Minibinder design against a PIN family toxin

The target was the PIN family toxin component of a toxin-antitoxin system from Comamonadaceae.

Target sequence: MRCAIDSNLLISSTFKLHSPPALVVAAWRMRRIDWVSCSDQIDEVSMALLRPKVLARSVGGAPLARQLLQEMQRDCRIHTLTRPLPAICRDPRDDFLFALYDQGHTDWIISGDNDVLALKSNYPILTARELIDRL

The site centred on a target helix with exposed alanine, leucine and methionine side chains, bordered by loops and several arginines. The starting design was a 65-residue minibinder that met it with helices 1 and 3.

Starting sequence: QIDERERERMESVKTFMEEILEEKARKKGALSAREVEEAKRIIEEIVERGDRDALFRFLLKIAMQ

Backbone model:
């Protein structure tokens, strides 16, 4: 399963051990899913995971956040997206999720964001829990 | 043998699973100390043989109970 994964879901995976976001990262680590990304997302998540506010909430602190970043940079399928991106989301920072799908790089979009979930009728969108239930 | 990156990923998931088991052991009626010890032994065996699919299936069993 090739998945585009919401940046906030990846950040949230560091906050609580027993959570659907944490299980999605474990699924990726065990190669049950392929995380498909782009340069802009990698940059965004890399900066966000190391923010002091995020690290303070992180169960494993800076060492585990840095380990996740190293894995992301080495193991994600990173694509260069054809521009301009579609203006689909209320938050344009989420448009890359749909561009990855529209350009044929993913099978699913994984997000818990209500603005993304509102588009389930038009796109194959799953929550973290719904993805885990299908594995 | 599994490579260094694969070992690192499996060890991260093993640590994650052990933390879930310890959390469940602290909650009344969830897991006995014997059940936690047996689960940790099974996890170690799976990681030793490098079986990603077995590790993930066992993770789901632990996390979804």
């Amino acid at each position: 399963m090739r998945c585009a994964i919401d940046s906030n879901l990846l950040i949230s995976s560091t906050f609580k051990l027993h959570s659907p976001p944490a299980l999605v990262v474990a699924a990726w680590r065990m190669r049950r899913i392929d995380w498909v990304s782009c340069s802009d997302q990698i940059d965004e998540v890399s900066m966000a995971l190391l923010r002091p506010k995020v690290l303070a909430r992180s169960v494993g602190g800076a060492p585990l956040a840095r380990q996740l970043l190293q894995e992301m940079q080495r193991d994600c399928r990173i694509h260069t997206l054809t521009r301009p991106l579609p203006a689909i989301c209320r938050d344009p920072r989420d448009d890359f999720l749909f561009a990855l799908y529209d350009q044929g790089h993913t099978d699913w979009i994984i997000s818990g964001d209500n603005d993304v979930l509102a588009l389930k009728s038009n796109y194959p969108i799953l929550t973290a829990r719904e993805l885990i239930d299908r594995l | 043998q599994i490579d260094e990156r694969e070992r690192e990923r499996m060890e991260s998931v093993k640590t994650f699973m052990e933390e879930i088991l310890e959390e469940k052991a602290r909650k009344k009626g969830a897991l006995s100390a014997r059940e936690v010890e047996e689960a940790k032994r099974i996890i170690e065996e799976i990681v030793e043989r490098g079986d990603r699919d077995a590790l993930f299936r066992f993770l789901l069993k632990i996390a979804m109970q």

In that design, binder M10, V13, L55 and F56 gathered around target M30, while binder F16, L59 and A63 covered target L23. Binder E6 and D53 formed salt bridges with target R31 and R32, respectively. All structures and outcomes here are computed predictions, and none came from an experiment. Each step applied several mutations to the best design so far, called the template, and was compared with it.

Step 1 made R52I and F56H, and the design underperformed badly in silico. In the template, binder R52 lay against target M30 and the like-charged R31, and F56 sat among target A27, M30, R32 and L135. The mutant could not be placed reliably on the target. A smaller, more polar histidine may have suited the greasy surroundings of F56 poorly, although its effect was not separated from that of R52I. Neither mutation was kept.

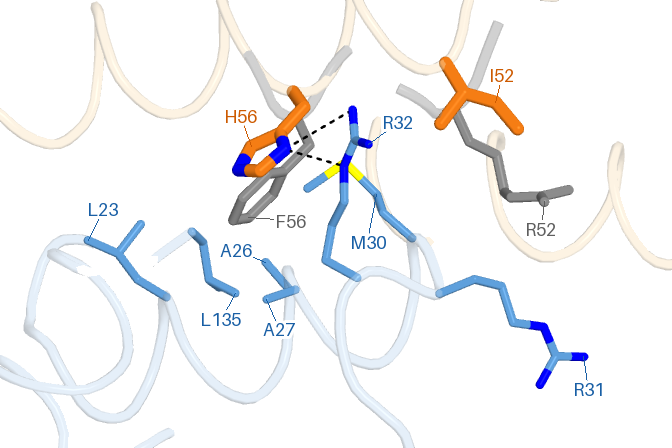
F56H and R52I near target A27, M30, R31 and R32, with old side chains in gray, new ones in orange and target residues in blue. The close-ups each come from a single predicted structure, whose polar contacts are dashed; the text goes by what most predictions agree on, which may be fewer bonds.

Step 2 combined R9V, E19I, L60D and A63Y, which were predicted to be very damaging. Binder R9 had formed a salt bridge with target D75, E19 and A63 had touched target L17 and L23, and L60 had grazed target I132 and L135. No dependable model of the new complex emerged. A charge beside nonpolar residues or crowding by tyrosine could have contributed. The template stayed.

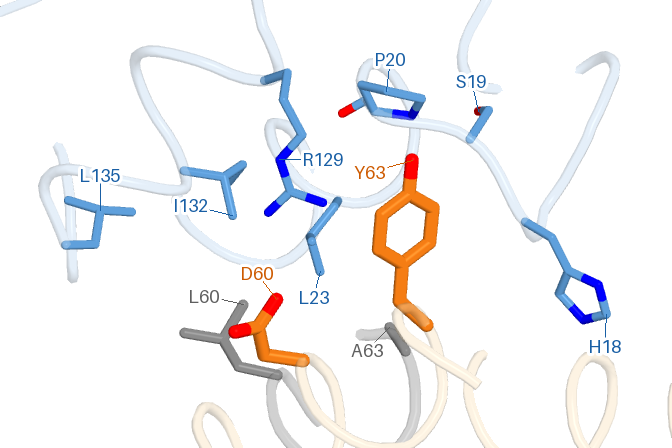
A63Y and L60D, shown with target H18, L23, I132 and L135.

In step 3, E6D and R52L were introduced, and the modelled interface improved. The shorter binder D6 kept the salt bridge to target R31 and also rested against that residue. Binder L52 preserved the contact with target M30 without putting a positive charge beside R31, which probably relieved repulsion. Elsewhere, binder R5 gained a salt bridge to target D75, and binder R57 a hydrogen bond to the backbone of target L135. This design became the template.

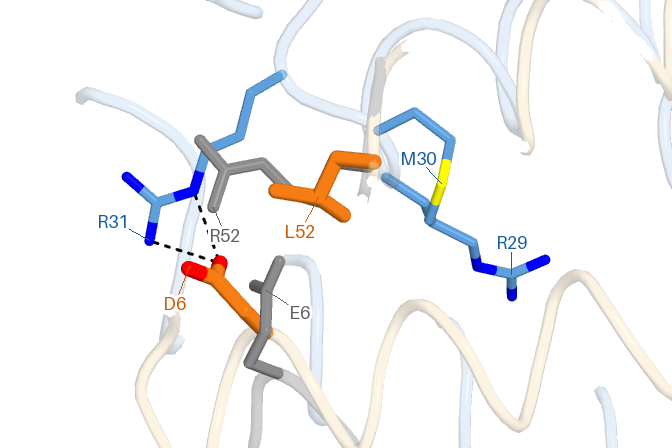
R52L and E6D beside target R29, M30 and R31.

Step 4 tried F16H and E19P, a pair predicted to be tolerated, with no real gain or loss. Binder F16 had reached target L17, A22 and A26, whereas histidine reached only L17. Binder P19 sat more closely against L17 than the glutamate had. Proline usually strains a helix, so opposing effects may have cancelled, but the phenylalanine did not appear essential. The mutations were not carried forward.

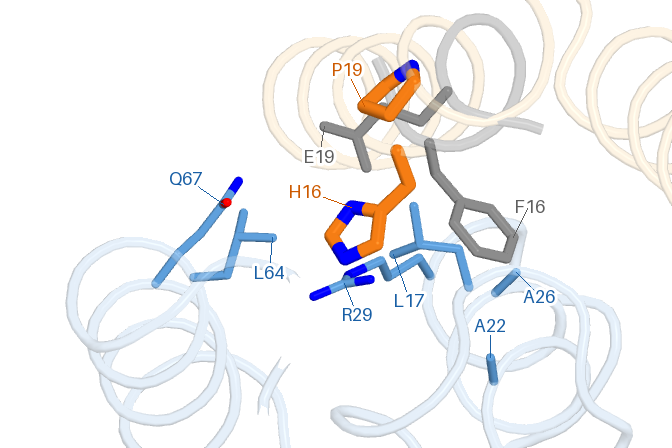
F16H and E19P with target L17, A22 and A26.

With R5E, R57K, L60F and M64Q in step 5, the modelled interface deteriorated sharply. Binder R5 had paired with target D75 and hydrogen-bonded to the backbone of target R74, while binder R57, L60 and M64 lay by target I132 and L135. The mutant's position was too uncertain to assign contacts. Glutamate facing D75 was one plausible source of repulsion, but the helix 3 mutations could also have mattered. All were dropped.

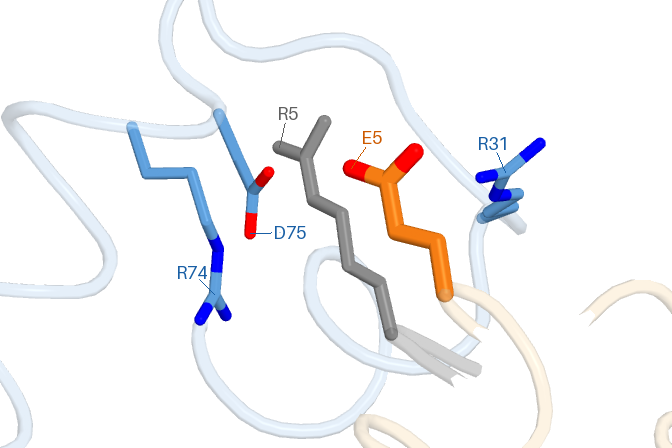
R5E and target R31, R74 and D75.

Step 6 brought in F16T, L52Y, D53R and R57K, and was predicted to be very harmful. Binder T16 only brushed target L17, giving up A22 and A26. D53R replaced a salt bridge to target R32 with neighbouring positive charges, and binder K57 lost the backbone hydrogen bond to target L135. These losses presumably outweighed any benefit from binder Y52 touching both target M30 and R31. The template was retained.

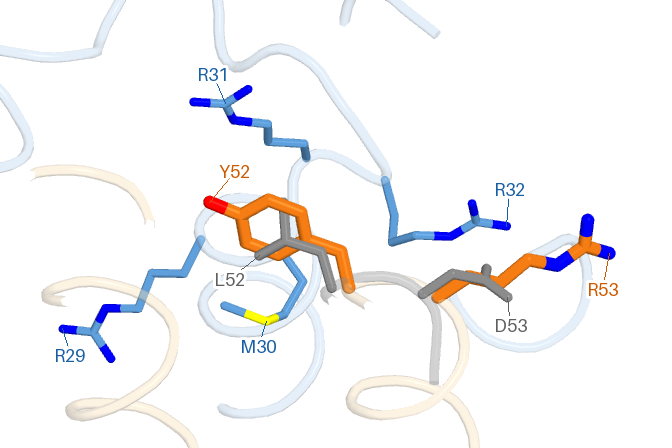
L52Y and D53R near target M30, R31 and R32.

Step 7 made S12A and F16Q, and the result far outperformed the template in silico. Binder A12 stayed against target R29 but lost the serine's hydrogen bond to target Q67. Binder Q16 exchanged the ring's nonpolar contacts for a hydrogen bond to the backbone of target L17. Loops often leave backbone groups free to pair with an amide, which may explain the gain, though neither mutation was tested alone. Binder V13 also settled against target A26, and A63 against target H18. Both mutations were carried forward.

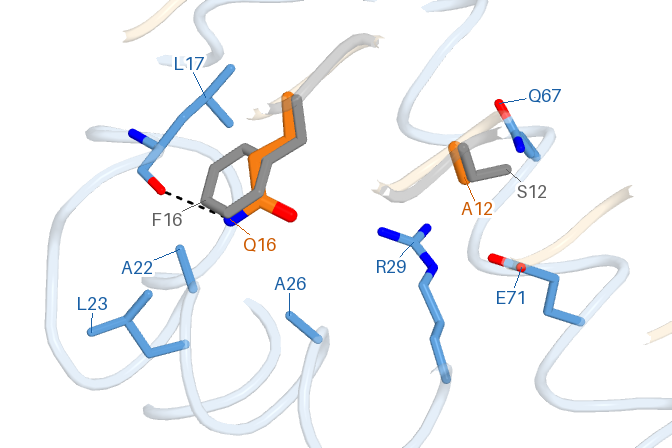
F16Q and S12A with target L17, A22, A26, R29 and Q67.

L52W and D53W followed in step 8 and were predicted to be strongly damaging. Binder W52 touched target M30 and R31, just as leucine did in the current template, so its bulk found no new partner. Binder W53 still lay against target R32 but could not form the salt bridge. The lost charge pairing and the size of two adjacent tryptophans were both plausible causes. The template did not change.

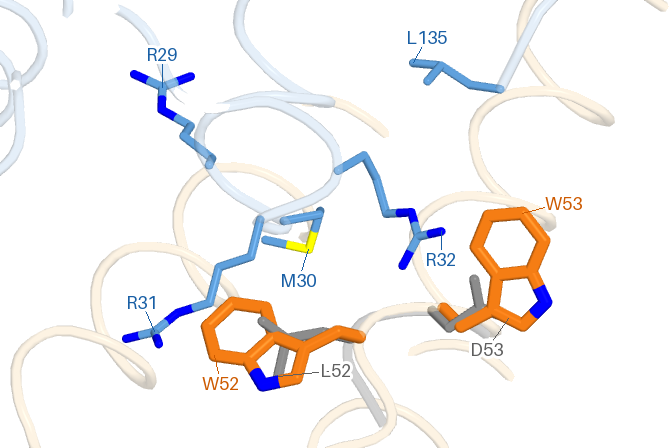
L52W and D53W beside target M30, R31 and R32.

Step 9 paired E23D with F56K, and the modelled interface deteriorated severely. Binder E23 had only skimmed target H18, whereas F56 was nested among target A26, A27, M30, R32 and L135. No trustworthy arrangement was found for the mutant. F56K seemed the likelier cause, since it put a positive charge into a largely nonpolar patch beside an arginine. The pair was discarded.

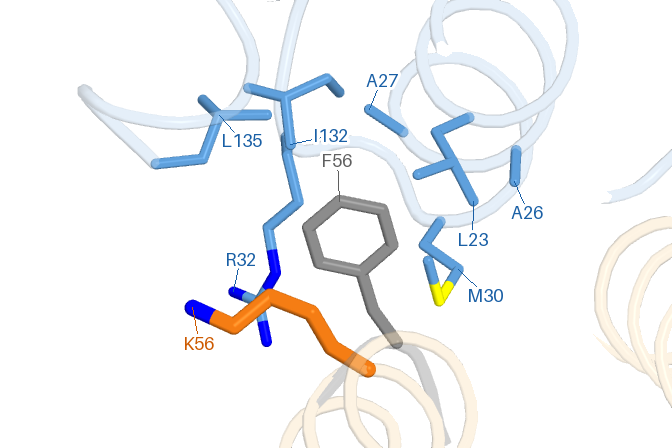
F56K among target A26, A27, M30, R32 and L135.

In step 10, the design carrying D6K, I20V, L60F and A63W underperformed by a wide margin in silico. Binder K6 lost the salt bridge to target R31, and the shorter V20 kept target H18 but no longer reached L17. Binder F60 added target I132, and W63 spread onto target S19 and P20, yet binder M10 came away from target M30. Extra contact at the edge apparently did not repay these losses, and the template stood.

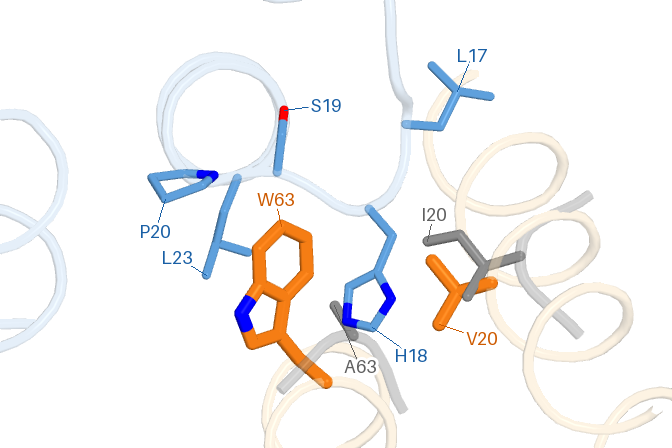
A63W and I20V along target L17, H18, S19, P20 and L23.

Step 11 introduced R9G, M10L, A12I and A33R, a set predicted to be advantageous. Removing binder R9 sacrificed a salt bridge to target D75 but took a positive charge away from target R31. Binder L10 maintained the contact with target M30, I12 reached target Q67 as well as R29, and R33 on helix 2 had no lasting target contact. Binder R5 now hydrogen-bonded to the backbone of target W28 and R29, perhaps using room that the glycine left. All four mutations entered the template.

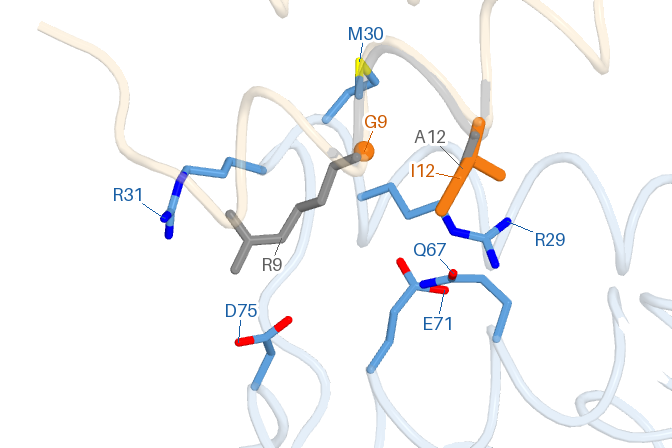
R9G and A12I with target R29, R31, Q67 and D75.

Step 12 tested E19I, A39K, F56W and A63V, which were predicted to be harmless but brought no gain. Binder W56 kept the phenylalanine's partners and extended to target L23 and I132, suggesting room for a larger aromatic ring, although binder L60 lost its contact with L23. Binder I19 and V63 touched the same residues as their predecessors, and K39 stayed off the interface. The template remained that of step 11.

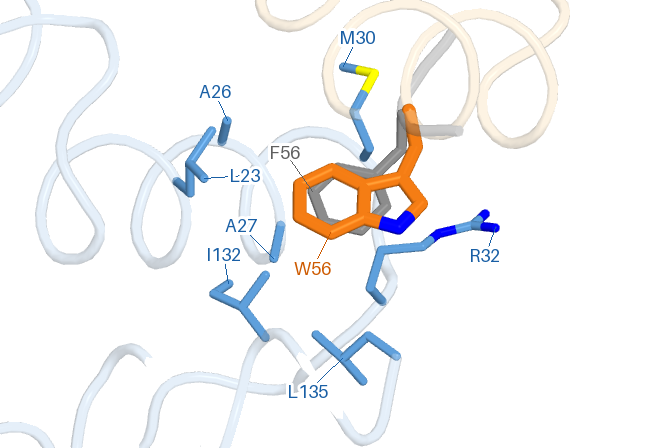
F56W among target L23, A26, A27, M30, R32, I132 and L135.

Q16M, I20F, L52Y and D53E made up step 13, in which the modelled interface deteriorated greatly. Binder M16 touched target L17 and A22 but lacked the backbone hydrogen bond, and F20 kept only target H18. Binder Y52 found no new partners. Binder E53 lost the salt bridge to target R32 despite keeping its charge, which suggested that side-chain length mattered there. Binder R5 also let go of target W28 and R29. None of the mutations was adopted.

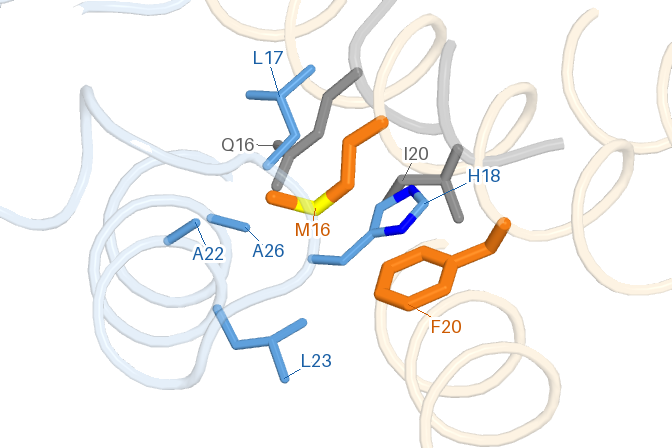
Q16M and I20F near target L17, H18 and A22.

Step 14 made D6N and E23K, which were predicted to be harmful. Binder N6 offered target R31 a hydrogen bond in place of a salt bridge, and K23 lost a marginal contact with target H18. The salt bridge from binder D3 to R31 disappeared too, as did the hydrogen bonds from binder R5 to the target backbone. Asparagine is close to aspartate in shape, so the missing charge was a likely cause. The template was kept.

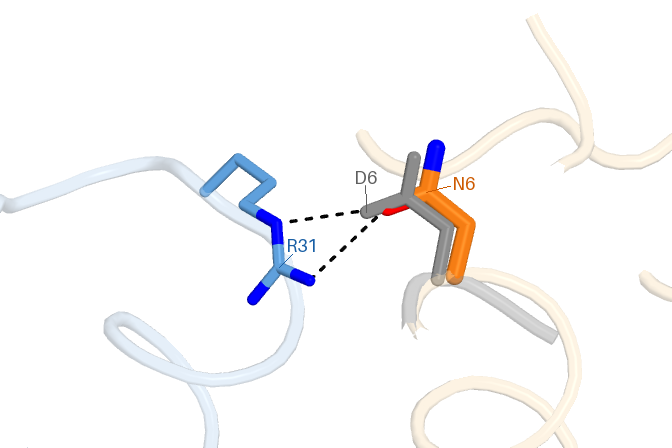
D6N next to target R31.

Step 15 combined I12F, E19Q, L52G and A63M, and it underperformed heavily in silico. Binder F12 added a contact with target L64 and M63 retained target H18 and L23, but Q19 hardly reached target L17. Binder G52 gave up nearly all of the leucine's contact with target M30 and R31, and may also have loosened helix 3. Binder R5 again lost its hold on target W28 and R29. The set was rejected.

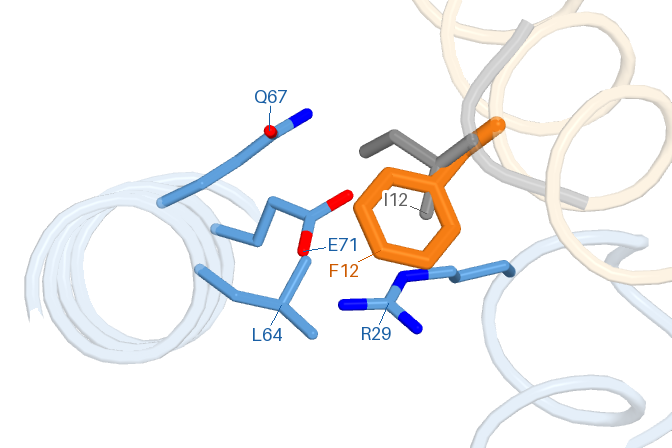
I12F with target R29, L64, Q67 and E71.

In step 16, E8T and L10N were made, and the modelled interface deteriorated. Binder E8, although near the acidic target E71 and D75, had formed a salt bridge with target R74 and a hydrogen bond with Q67, and threonine made neither. The polar binder N10 scarcely met target M30, where leucine had fitted closely. Either loss could have accounted for the result, and both mutations were left out.

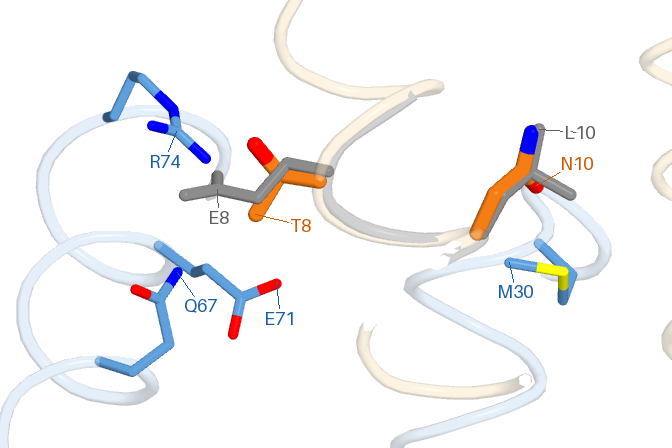
E8T and L10N beside target M30, Q67, E71 and R74.

The best design overall came from step 11 and carried E6D, R9G, M10L, S12I, F16Q, A33R and R52L. It far outperformed the starting design in silico, and its interface was predicted with confidence.

Final sequence: QIDERDREGLEIVKTQMEEILEEKARKKGALSRREVEEAKRIIEEIVERGDLDALFRFLLKIAMQ

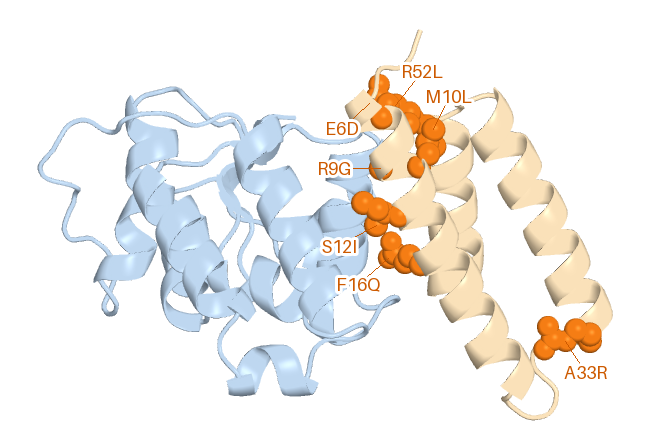
The whole final complex, with the target in pale blue, the binder in pale orange and side chains that differ from the start as orange spheres.

Taken together, the predictions favored a nonpolar core around target M30, built from binder L10, V13, L52, L55 and a large aromatic at position 56, where phenylalanine or tryptophan served. Binder L59, L60 and A63 extended this surface over target L23. At the rim, the favored designs had aspartates at binder positions 6 and 53 facing target R31 and R32, glutamate at 8 facing target R74, and arginine at 5 reaching the target backbone. By the target's L17 loop they had glutamine at 16 for a backbone hydrogen bond and isoleucine at 20.

The predictions disfavored sets that added positive charge beside target R31 or R32, removed the salt bridges to them, put polar side chains at binder positions 10 or 56, or placed glycine or a bulky aromatic at 52. Large residues at binder position 63 also appeared only in designs that underperformed. Because mutations always came in groups, these preferences for single positions remained inferences.